Engineer: A phenylalanine at the very end of the chain marks the site on this target, a chemotaxis protein from Gammaproteobacteria, or possibly one domain of it. The binder is a nanobody.

Target sequence: MTHFNLNEDQQDCLQELINVAMGQASDQLARYLDTFVYLKVPSIEQVSSSQISDTLKVEESAAAVVSQGFFGYEGIRGEALLVYQPKDSDRLADLLGYEPDELSVEEQIIDLSSILTTTFLNVFASQIDNQMSYSAPRFLSSAASNFSDHIEQHTFNWDLALKVKITYQVTDYSFNCDMILLIPESAIVNITQVIDRILEEF

Starting nanobody: QVQLVESGGGLVQAGGSLRLSCAASGSLSSSYPMGWYRQAPGKQRDFLAVINSVGKTKYADSVKGRFTISRDNAKNTAYLQMNSLKVEDTAVYYCAAIGPVTRTIDYWGQGTQVTVSS

This is the structural model for those sequences.
């Protein structure tokens, strides 16, 4: 067994950390975007390097993904991937408060992606007395061949990762997208130390 | 849906002992610290004891040495062993589950009456 192993209490605590961050992020996003934003986490799972590639395979040429690295103190780091379908982007300018020709659709997707990603991760980091910095977001073509190469370049040293899937839903704009957080095994060791502190403190 | 159900309360003579149980039903994780509180008539609800998922405990000074909190994570149950009971220990005793991240009480039990007679 080459996997990191969270015991049941550690996994439940991590789930609670994510749930609290989702609630706080939902409140902040609602104020920022002036509309209700619902977040839910359908899964937290351990994935191999081949499963990372399979998770992100796109059979349709129209899908869009924005990739953004995140880096905290104490070795906490990973890659955030927001996955959009073309129909999910019809009203982005309205949601973001832009005039119709102010930004391209790609720029709108990048802008929204950064807002969703950093709002959640900033809240998550503050819960654990940490602070995140971010790489520039990168728009990955819906022509998926460059997409797989990009992901493999960023994850090729990752035998195992923690995958956290968070679905954003903005019902008033008929908008959904998935954020996939990929956290390498080396960073999970550091998160486990934080979890153990939480479980040991009052 | 999480429910906390206290049992073991009742009437006891001063100097006696009682053991309270708090069974957590539903999906309450064993990662939740569990605590005991009490409320005498006309008074505020007072902290007594707490135990976290790794077995560390904390006690109010008023009960330290007389009360012992423990837990059985397999049964998802917390216990309060109360020894050398005094008339002033008469109260409704409440179980609580404390969020491990929020540090707030997320769930309360209904309470069980403990009455200590002289």
């Amino acid at each position: 067994m080459t996997h990191f192993n969270l015991n049941e209490d550690q996994q439940d605590c991590l789930q609670e950390l994510i749930n609290v961050a989702m609630g706080q992020a939902s409140d902040q996003l609602a104020r920022y975007l002036d509309t209700f934003v619902y977040l839910k986490v359908p899964s937290i799972e351990q994935v191999s390097s081949s499963q990372i590639s399979d998770t992100l395979k796109v059979e349709e040429s129209a899908a869009a993904v924005v990739s953004q690295g995140f880096f905290g103190y104490e070795g906490i780091r990973g890659e955030a991937l927001l996955v959009y379908q073309p129909k999910d982007s019809d009203r982005l300018a309205d949601l973001l408060g832009y005039e119709p020709d102010e930004l391209s659709v790609e720029e709108q997707i990048i802008d929204l992606s950064s807002i969703l990603t950093t709002t959640f991760l900033n809240v998550f980091a503050s819960q654990i007395d940490n602070q995140m910095s971010y790489s520039a977001p990168r728009f990955l073509s819906s022509a998926a061949s460059n997409f797989s190469d990009h992901i493999e370049q960023h994850t090729f040293n990752w035998d195992l990762a923690l995958k956290v899937k968070i679905t954003y839903q903005v019902t008033d704009y008929s908008f959904n997208c998935d954020m996939i957080l990929l956290i390498p095994e080396s960073a999970i060791v550091n998160i486990t130390q934080v979890i153990d502190r939480i479980l040991e403190e009052f | 849906q999480v429910q906390l159900v206290e049992s073991g309360g009742g009437l006891v003579q001063a100097g006696g002992s009682l053991r309270l149980s708090c069974a957590a039903s539903g999906s309450l994780s064993s990662s939740y610290p569990m605590g005991w509180y009490r409320q005498a008539p006309g008074k505020q609800r007072d902290f007594l004891a707490v135990i976290n998922s790794v077995g560390k405990t904390k006690y109010a000074d008023s009960v330290k040495g007389r009360f012992t909190i423990s837990r059985d994570n397999a049964k998802n149950t917390a216990y309060l062993q109360m020894n050398s009971l005094k008339v002033e220990d008469t109260a409704v005793y409440y179980c609580a589950a404390i969020g491990p991240v929020t540090r707030t009480i997320d769930y309360w039990g209904q309470g069980t009456q403990v009455t200590v007679s002289s």

How do they meet?

Analyst: Every structure and outcome here is a computed prediction, with no binding measurements behind it. Numbering runs sequentially along each chain, without an antibody scheme.

That phenylalanine, target F202, touches V50, N52, K56 and K58 of the binder's CDR2 and R103 of its CDR3. The site also includes a helical stretch, where CDR1 meets the acidic target residues D9 and D12, and CDR3 meets target E16, L17 and V20.

Engineer: What does D106P do in the binder's CDR3?

Analyst: It is predicted to weaken binding. D106 sits near target E16, so proline removes a pairing of like charges, yet the mutant cannot be placed reliably on the target. Proline's backbone constraints may cost more than the charge relief gains.

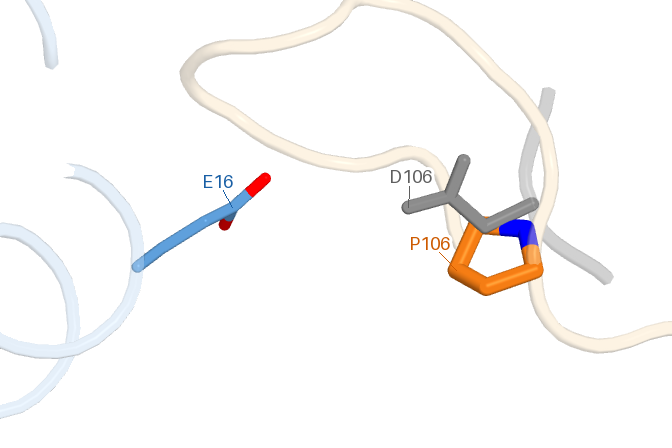
D106P near target E16, with the old side chain gray, the new one orange and the target blue. Dashes in these pictures mark polar contacts in a single prediction; the text follows the consensus of the predictions, so the two can differ.

Engineer: And V54L, in CDR2?

Analyst: This replacement is predicted to weaken binding relative to the starting design. V54 rests against target E200, whereas with leucine the docking becomes uncertain. The spot may suit a shorter side chain.

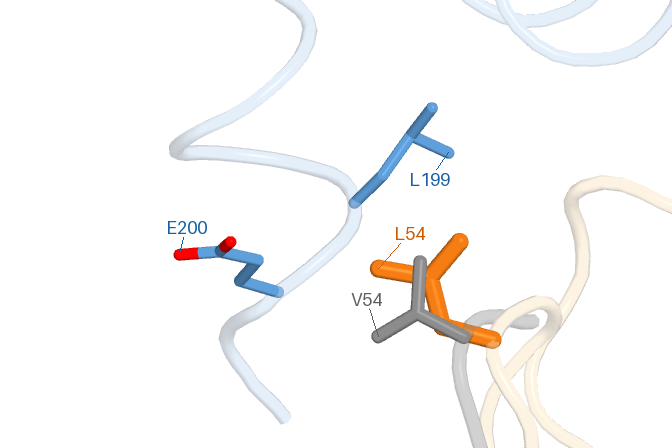
V54L beside target L199 and E200.

Engineer: How does V101M fare in CDR3?

Analyst: Weaker binding is predicted. Valine lies against target E16, L17 and V20, and methionine leaves no dependable arrangement. A long, flexible chain may fit this helical surface less well than a compact one.

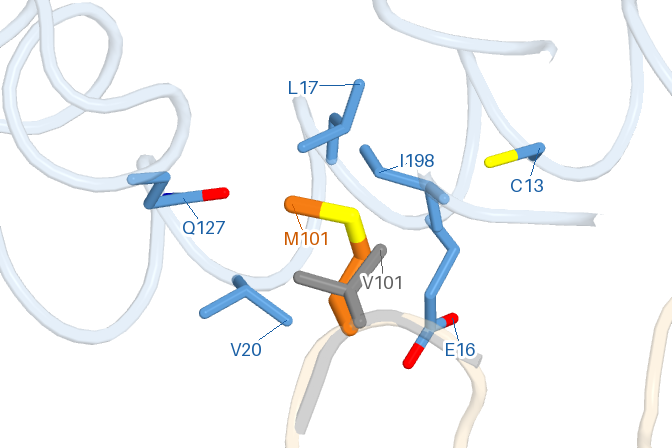
V101M laid onto the earlier pose, with target residues including E16, L17 and V20.

Engineer: What about S53V in CDR2?

Analyst: Predicted binding is about the same. Serine only grazes target D9 and L199, while valine settles against L199. That added hydrophobic contact brings no evident gain, so the starting design remains the incumbent, the best so far.

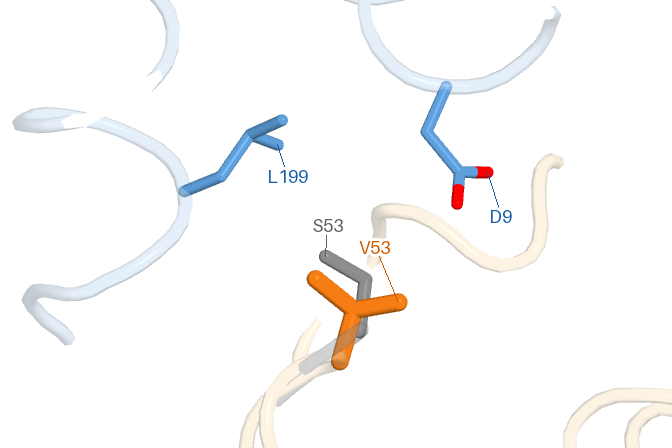
S53V with target D9 and L199.

Engineer: What happens with S31G in CDR1?

Analyst: Glycine is predicted to weaken binding. S31 sits against target D9, and without its side chain the binder has no well-defined placement. Lost contact or a looser loop could be responsible.

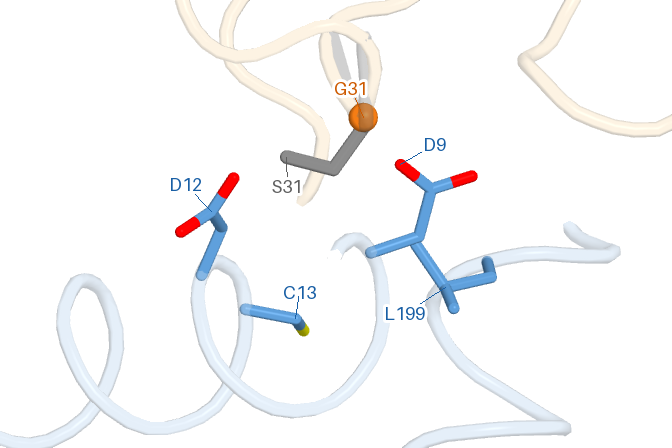
S31G laid onto the earlier pose, with target D9, D12, C13 and L199.

Engineer: And G99R in CDR3?

Analyst: It is predicted to strengthen binding, and this mutant becomes the incumbent. Glycine makes no lasting contact, whereas arginine lies against target E16. Binder P100 also gains contact with E16, and the backbones of V101 and T102 form hydrogen bonds to it. Binder D106 is no longer close to that acid, though R103 loses its hydrogen bond to the target's E201 backbone.

A positive side chain suits an acidic neighbor, but no salt bridge appears for R99. The benefit may come from the whole loop settling around E16.

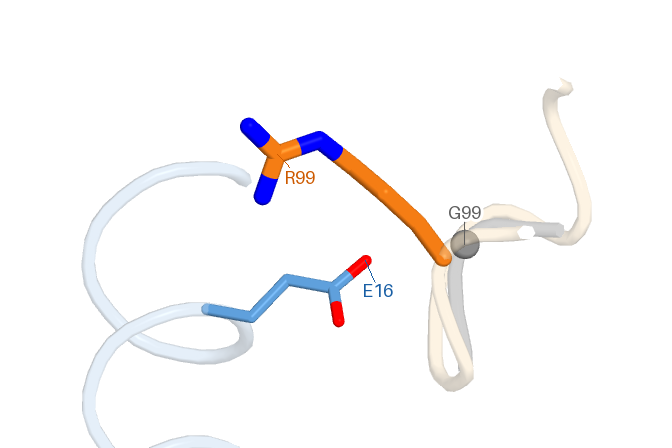
G99R beside target E16.

Engineer: With G99R carried forward, what does R103K do in the same loop?

Analyst: The replacement is predicted to strengthen binding, so it joins G99R. In the incumbent, arginine touches target F202 and hydrogen-bonds to its backbone. Lysine keeps the packing but bonds to the backbones of target I198 and E201 instead. Its compact charged tip may fit those carbonyls more easily.

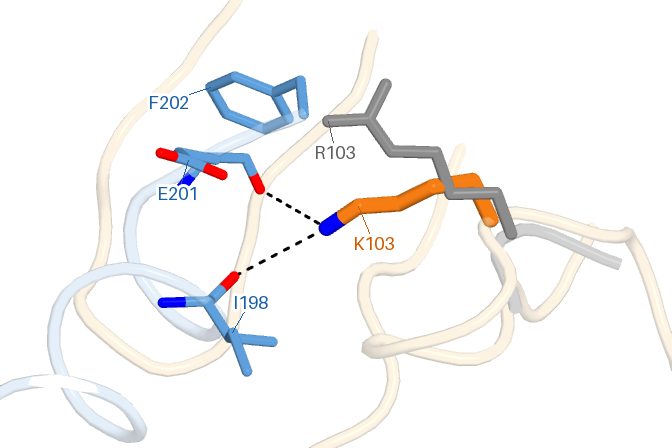
R103K with target I198, E201 and F202.

Engineer: How does S31A compare with that incumbent?

Analyst: It is predicted to weaken binding greatly. Like serine, alanine touches target D9 and bonds to it through the backbone. Elsewhere, binder K103 trades a hydrogen bond to the target's E201 backbone for one to that of F202. The serine hydroxyl may matter, but these contacts do not explain so large a loss.

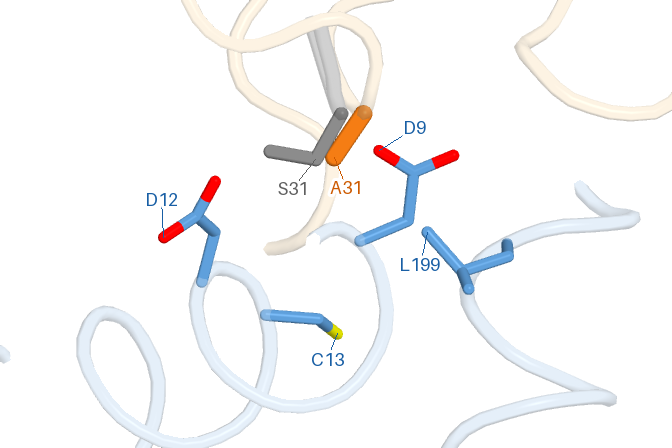
S31A with target D9, D12, C13 and L199.

Engineer: What about V101I in CDR3?

Analyst: Much weaker binding is predicted. Valine contacts target E16 and L17 while its backbone bonds to E16. Isoleucine adds only one carbon, yet no convincing complex emerges. Together with the methionine mutant, this suggests a tight limit on size.

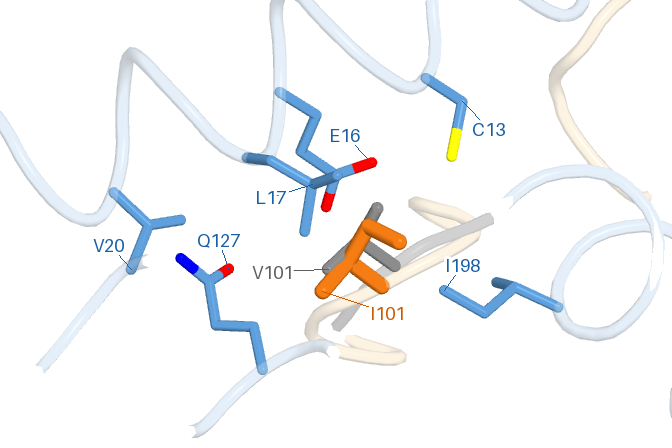
V101I with target residues including E16, L17 and V20.

Engineer: And S30A in CDR1?

Analyst: Alanine there is predicted to weaken binding sharply. Serine hydrogen-bonds to target D9, whereas alanine hardly reaches it. The likely cost is the hydroxyl, a good partner for a carboxylate.

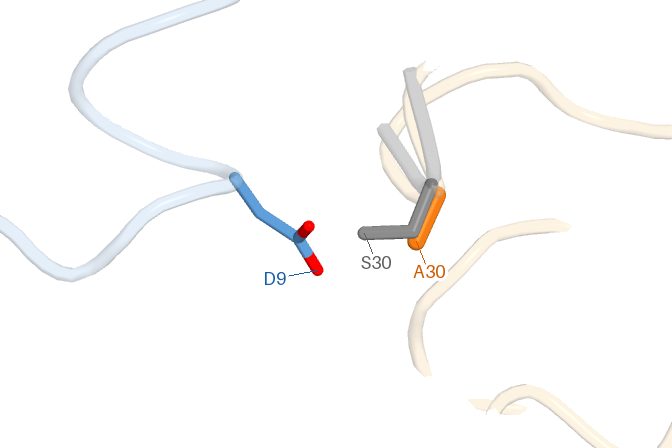
S30A beside target D9.

Engineer: What does S31P do next door?

Analyst: It is predicted to weaken binding substantially. Serine's backbone bond and packing with target D9 give way to an unresolved placement. Proline lacks the amide hydrogen such a bond needs, but glycine and alanine have one and also lose ground, so the preference seems to be for serine itself.

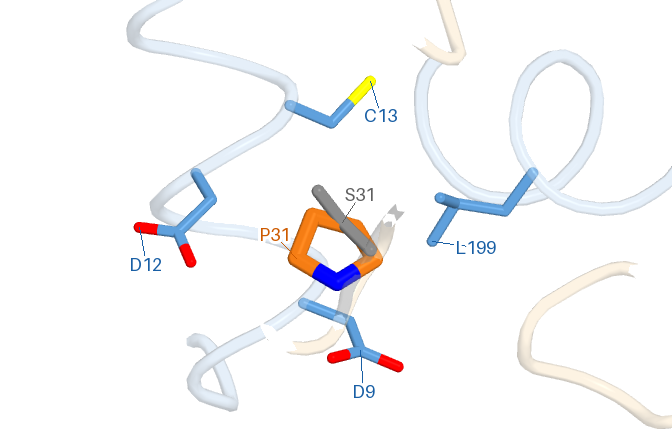
S31P with target D9, D12, C13 and L199.

Engineer: How does T102N fare in CDR3?

Analyst: Predicted binding weakens a great deal. The threonine's backbone bonds to target E16, while asparagine holds no consistent contact and the nanobody docks differently. Threonine's branched side chain may help shape the loop.

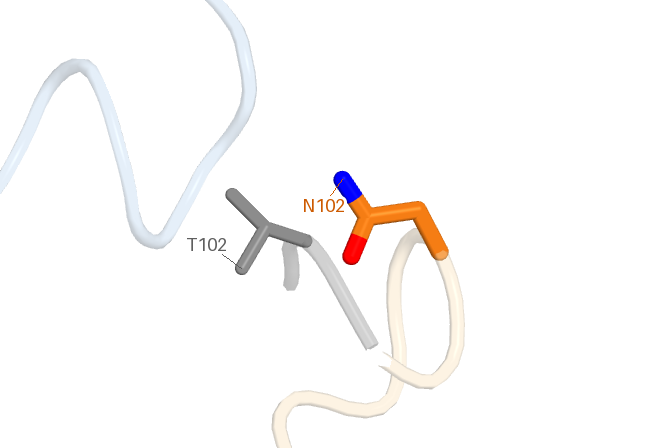
T102N, with the old binder laid onto the new pose and no target residue near enough to draw.

Engineer: What about P33I in CDR1?

Analyst: Isoleucine is predicted to strengthen binding, and the incumbent becomes P33I/G99R/R103K. Proline has no stable contact, whereas isoleucine reaches target F202. Binder P100 also gains packing against target L199. A larger hydrophobic side chain plausibly fills out the surface around the aromatic ring.

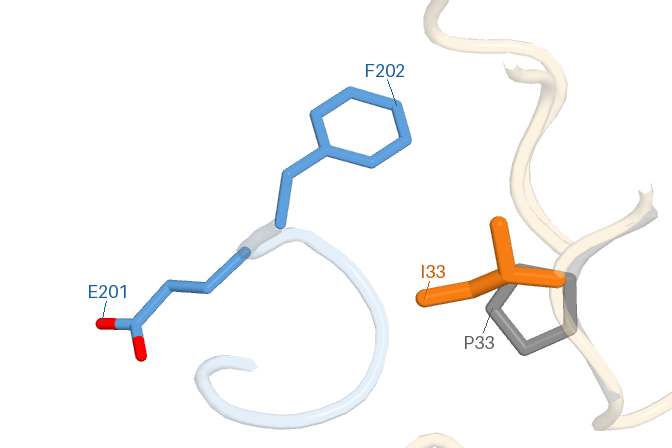
P33I with target E201 and F202.

Engineer: And P100R in CDR3?

Analyst: This replacement is predicted to weaken binding severely. Proline rests on target L199, and the arginine mutant finds no trustworthy fit. Despite the acids nearby, the position seems to call for a compact nonpolar residue, or for proline's rigidity.

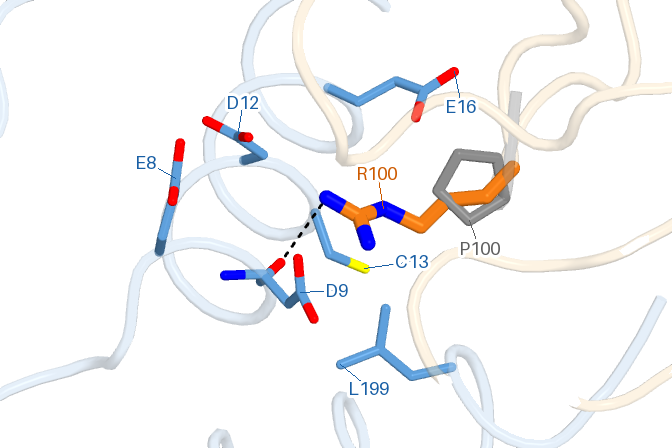
P100R with target residues including D9, D12, E16 and L199.

Engineer: What does S53A do in CDR2?

Analyst: It leaves predicted binding essentially unchanged, and the incumbent keeps serine. Both residues merely brush target D9 and L199. With valine also neutral, this side chain appears to contribute little.

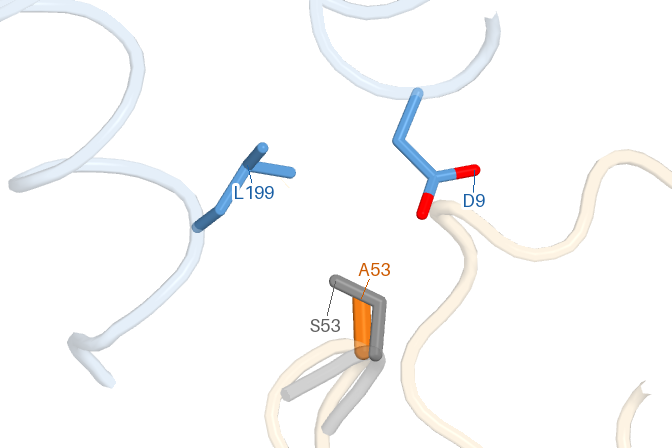
S53A with target D9 and L199.

Engineer: How about its neighbor, with N52Y?

Analyst: Tyrosine is predicted to weaken binding greatly. Asparagine hydrogen-bonds to the backbones of target L199 and E200 and touches F202, while the mutant's position on the target is uncertain. A bulky ring probably cannot reproduce those close polar contacts.

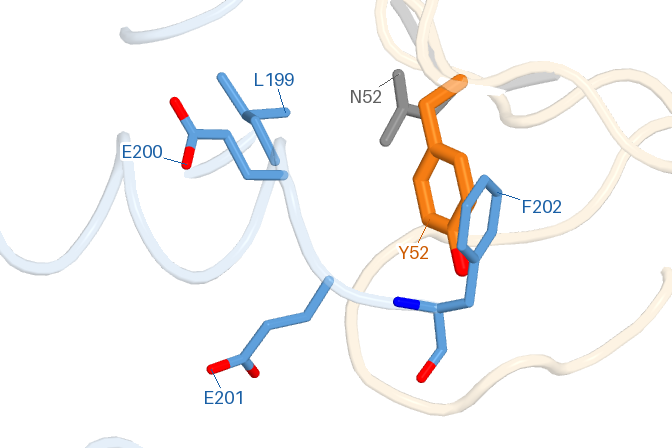
N52Y laid onto the earlier pose, with target L199, E200, E201 and F202.

Engineer: What happens with T102K in CDR3?

Analyst: Far weaker binding is expected. In this incumbent, threonine bonds to target E16 through both backbone and side chain. Lysine keeps the backbone bond and touches target V20, but loses the side-chain bond and forms no salt bridge. As with asparagine, threonine's shape and hydroxyl seem hard to replace.

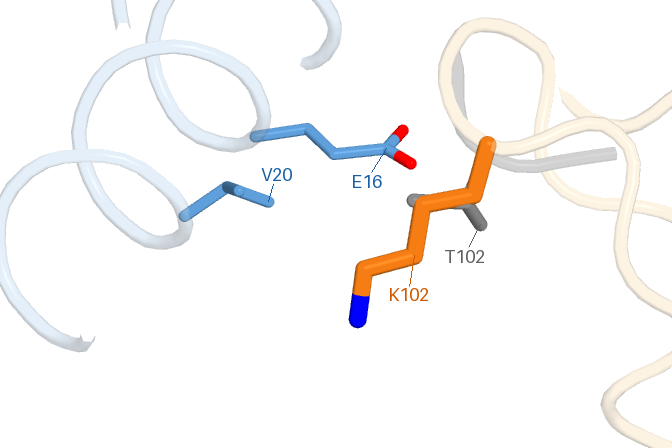
T102K with target E16 and V20.

Engineer: And K103G?

Analyst: It is predicted to weaken binding by a wide margin. Lysine bonds to the target's E201 backbone and lies against F202. Glycine sustains neither contact and the binder shifts, suggesting that this side chain anchors CDR3 to the target's tail.

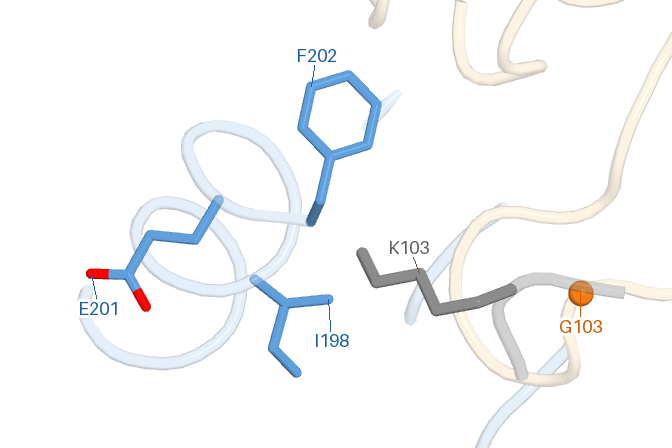
K103G with target I198, E201 and F202.

Engineer: Which design comes out best overall?

Analyst: P33I/G99R/R103K, which is predicted to bind far more strongly than the start, although its modelled interface is only moderately certain.

Final sequence: QVQLVESGGGLVQAGGSLRLSCAASGSLSSSYIMGWYRQAPGKQRDFLAVINSVGKTKYADSVKGRFTISRDNAKNTAYLQMNSLKVEDTAVYYCAAIRPVTKTIDYWGQGTQVTVSS

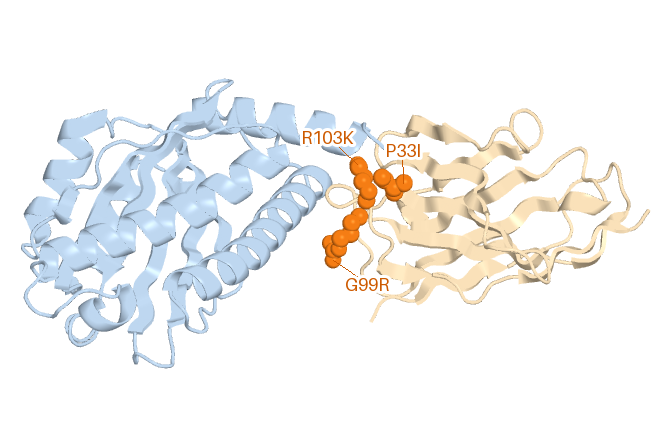
The final complex, with the target pale blue, the binder pale orange and the side chains from P33I/G99R/R103K as orange spheres.

Engineer: So what does this target want from a binder?

Analyst: The predictions favor three groups of contacts. At the target's tail, they favor surrounding F202, with a hydrophobic I33 joining binder V50, K56 and K58. Binder N52 and K103 supply hydrogen bonds to the tail's backbone, while compact V54 and P100 rest against target E200 and L199 respectively.

Around target E16, they favor arginine at binder position 99, valine at 101 and threonine at 102. At target D9 and D12, they favor small polar side chains, the binder's S29, S30 and S31, though the case for S29 rests on contacts alone.

Binder position 53 tolerates alanine or valine. The predictions disfavor extra bulk at 52, 54, 100 and 101, loss of the hydroxyls at 30, 31 and 102, glycine at 103 and proline at 106. Although the site is acidic, added positive charge depends on placement: it is favored at 99 and disfavored at 100 and 102.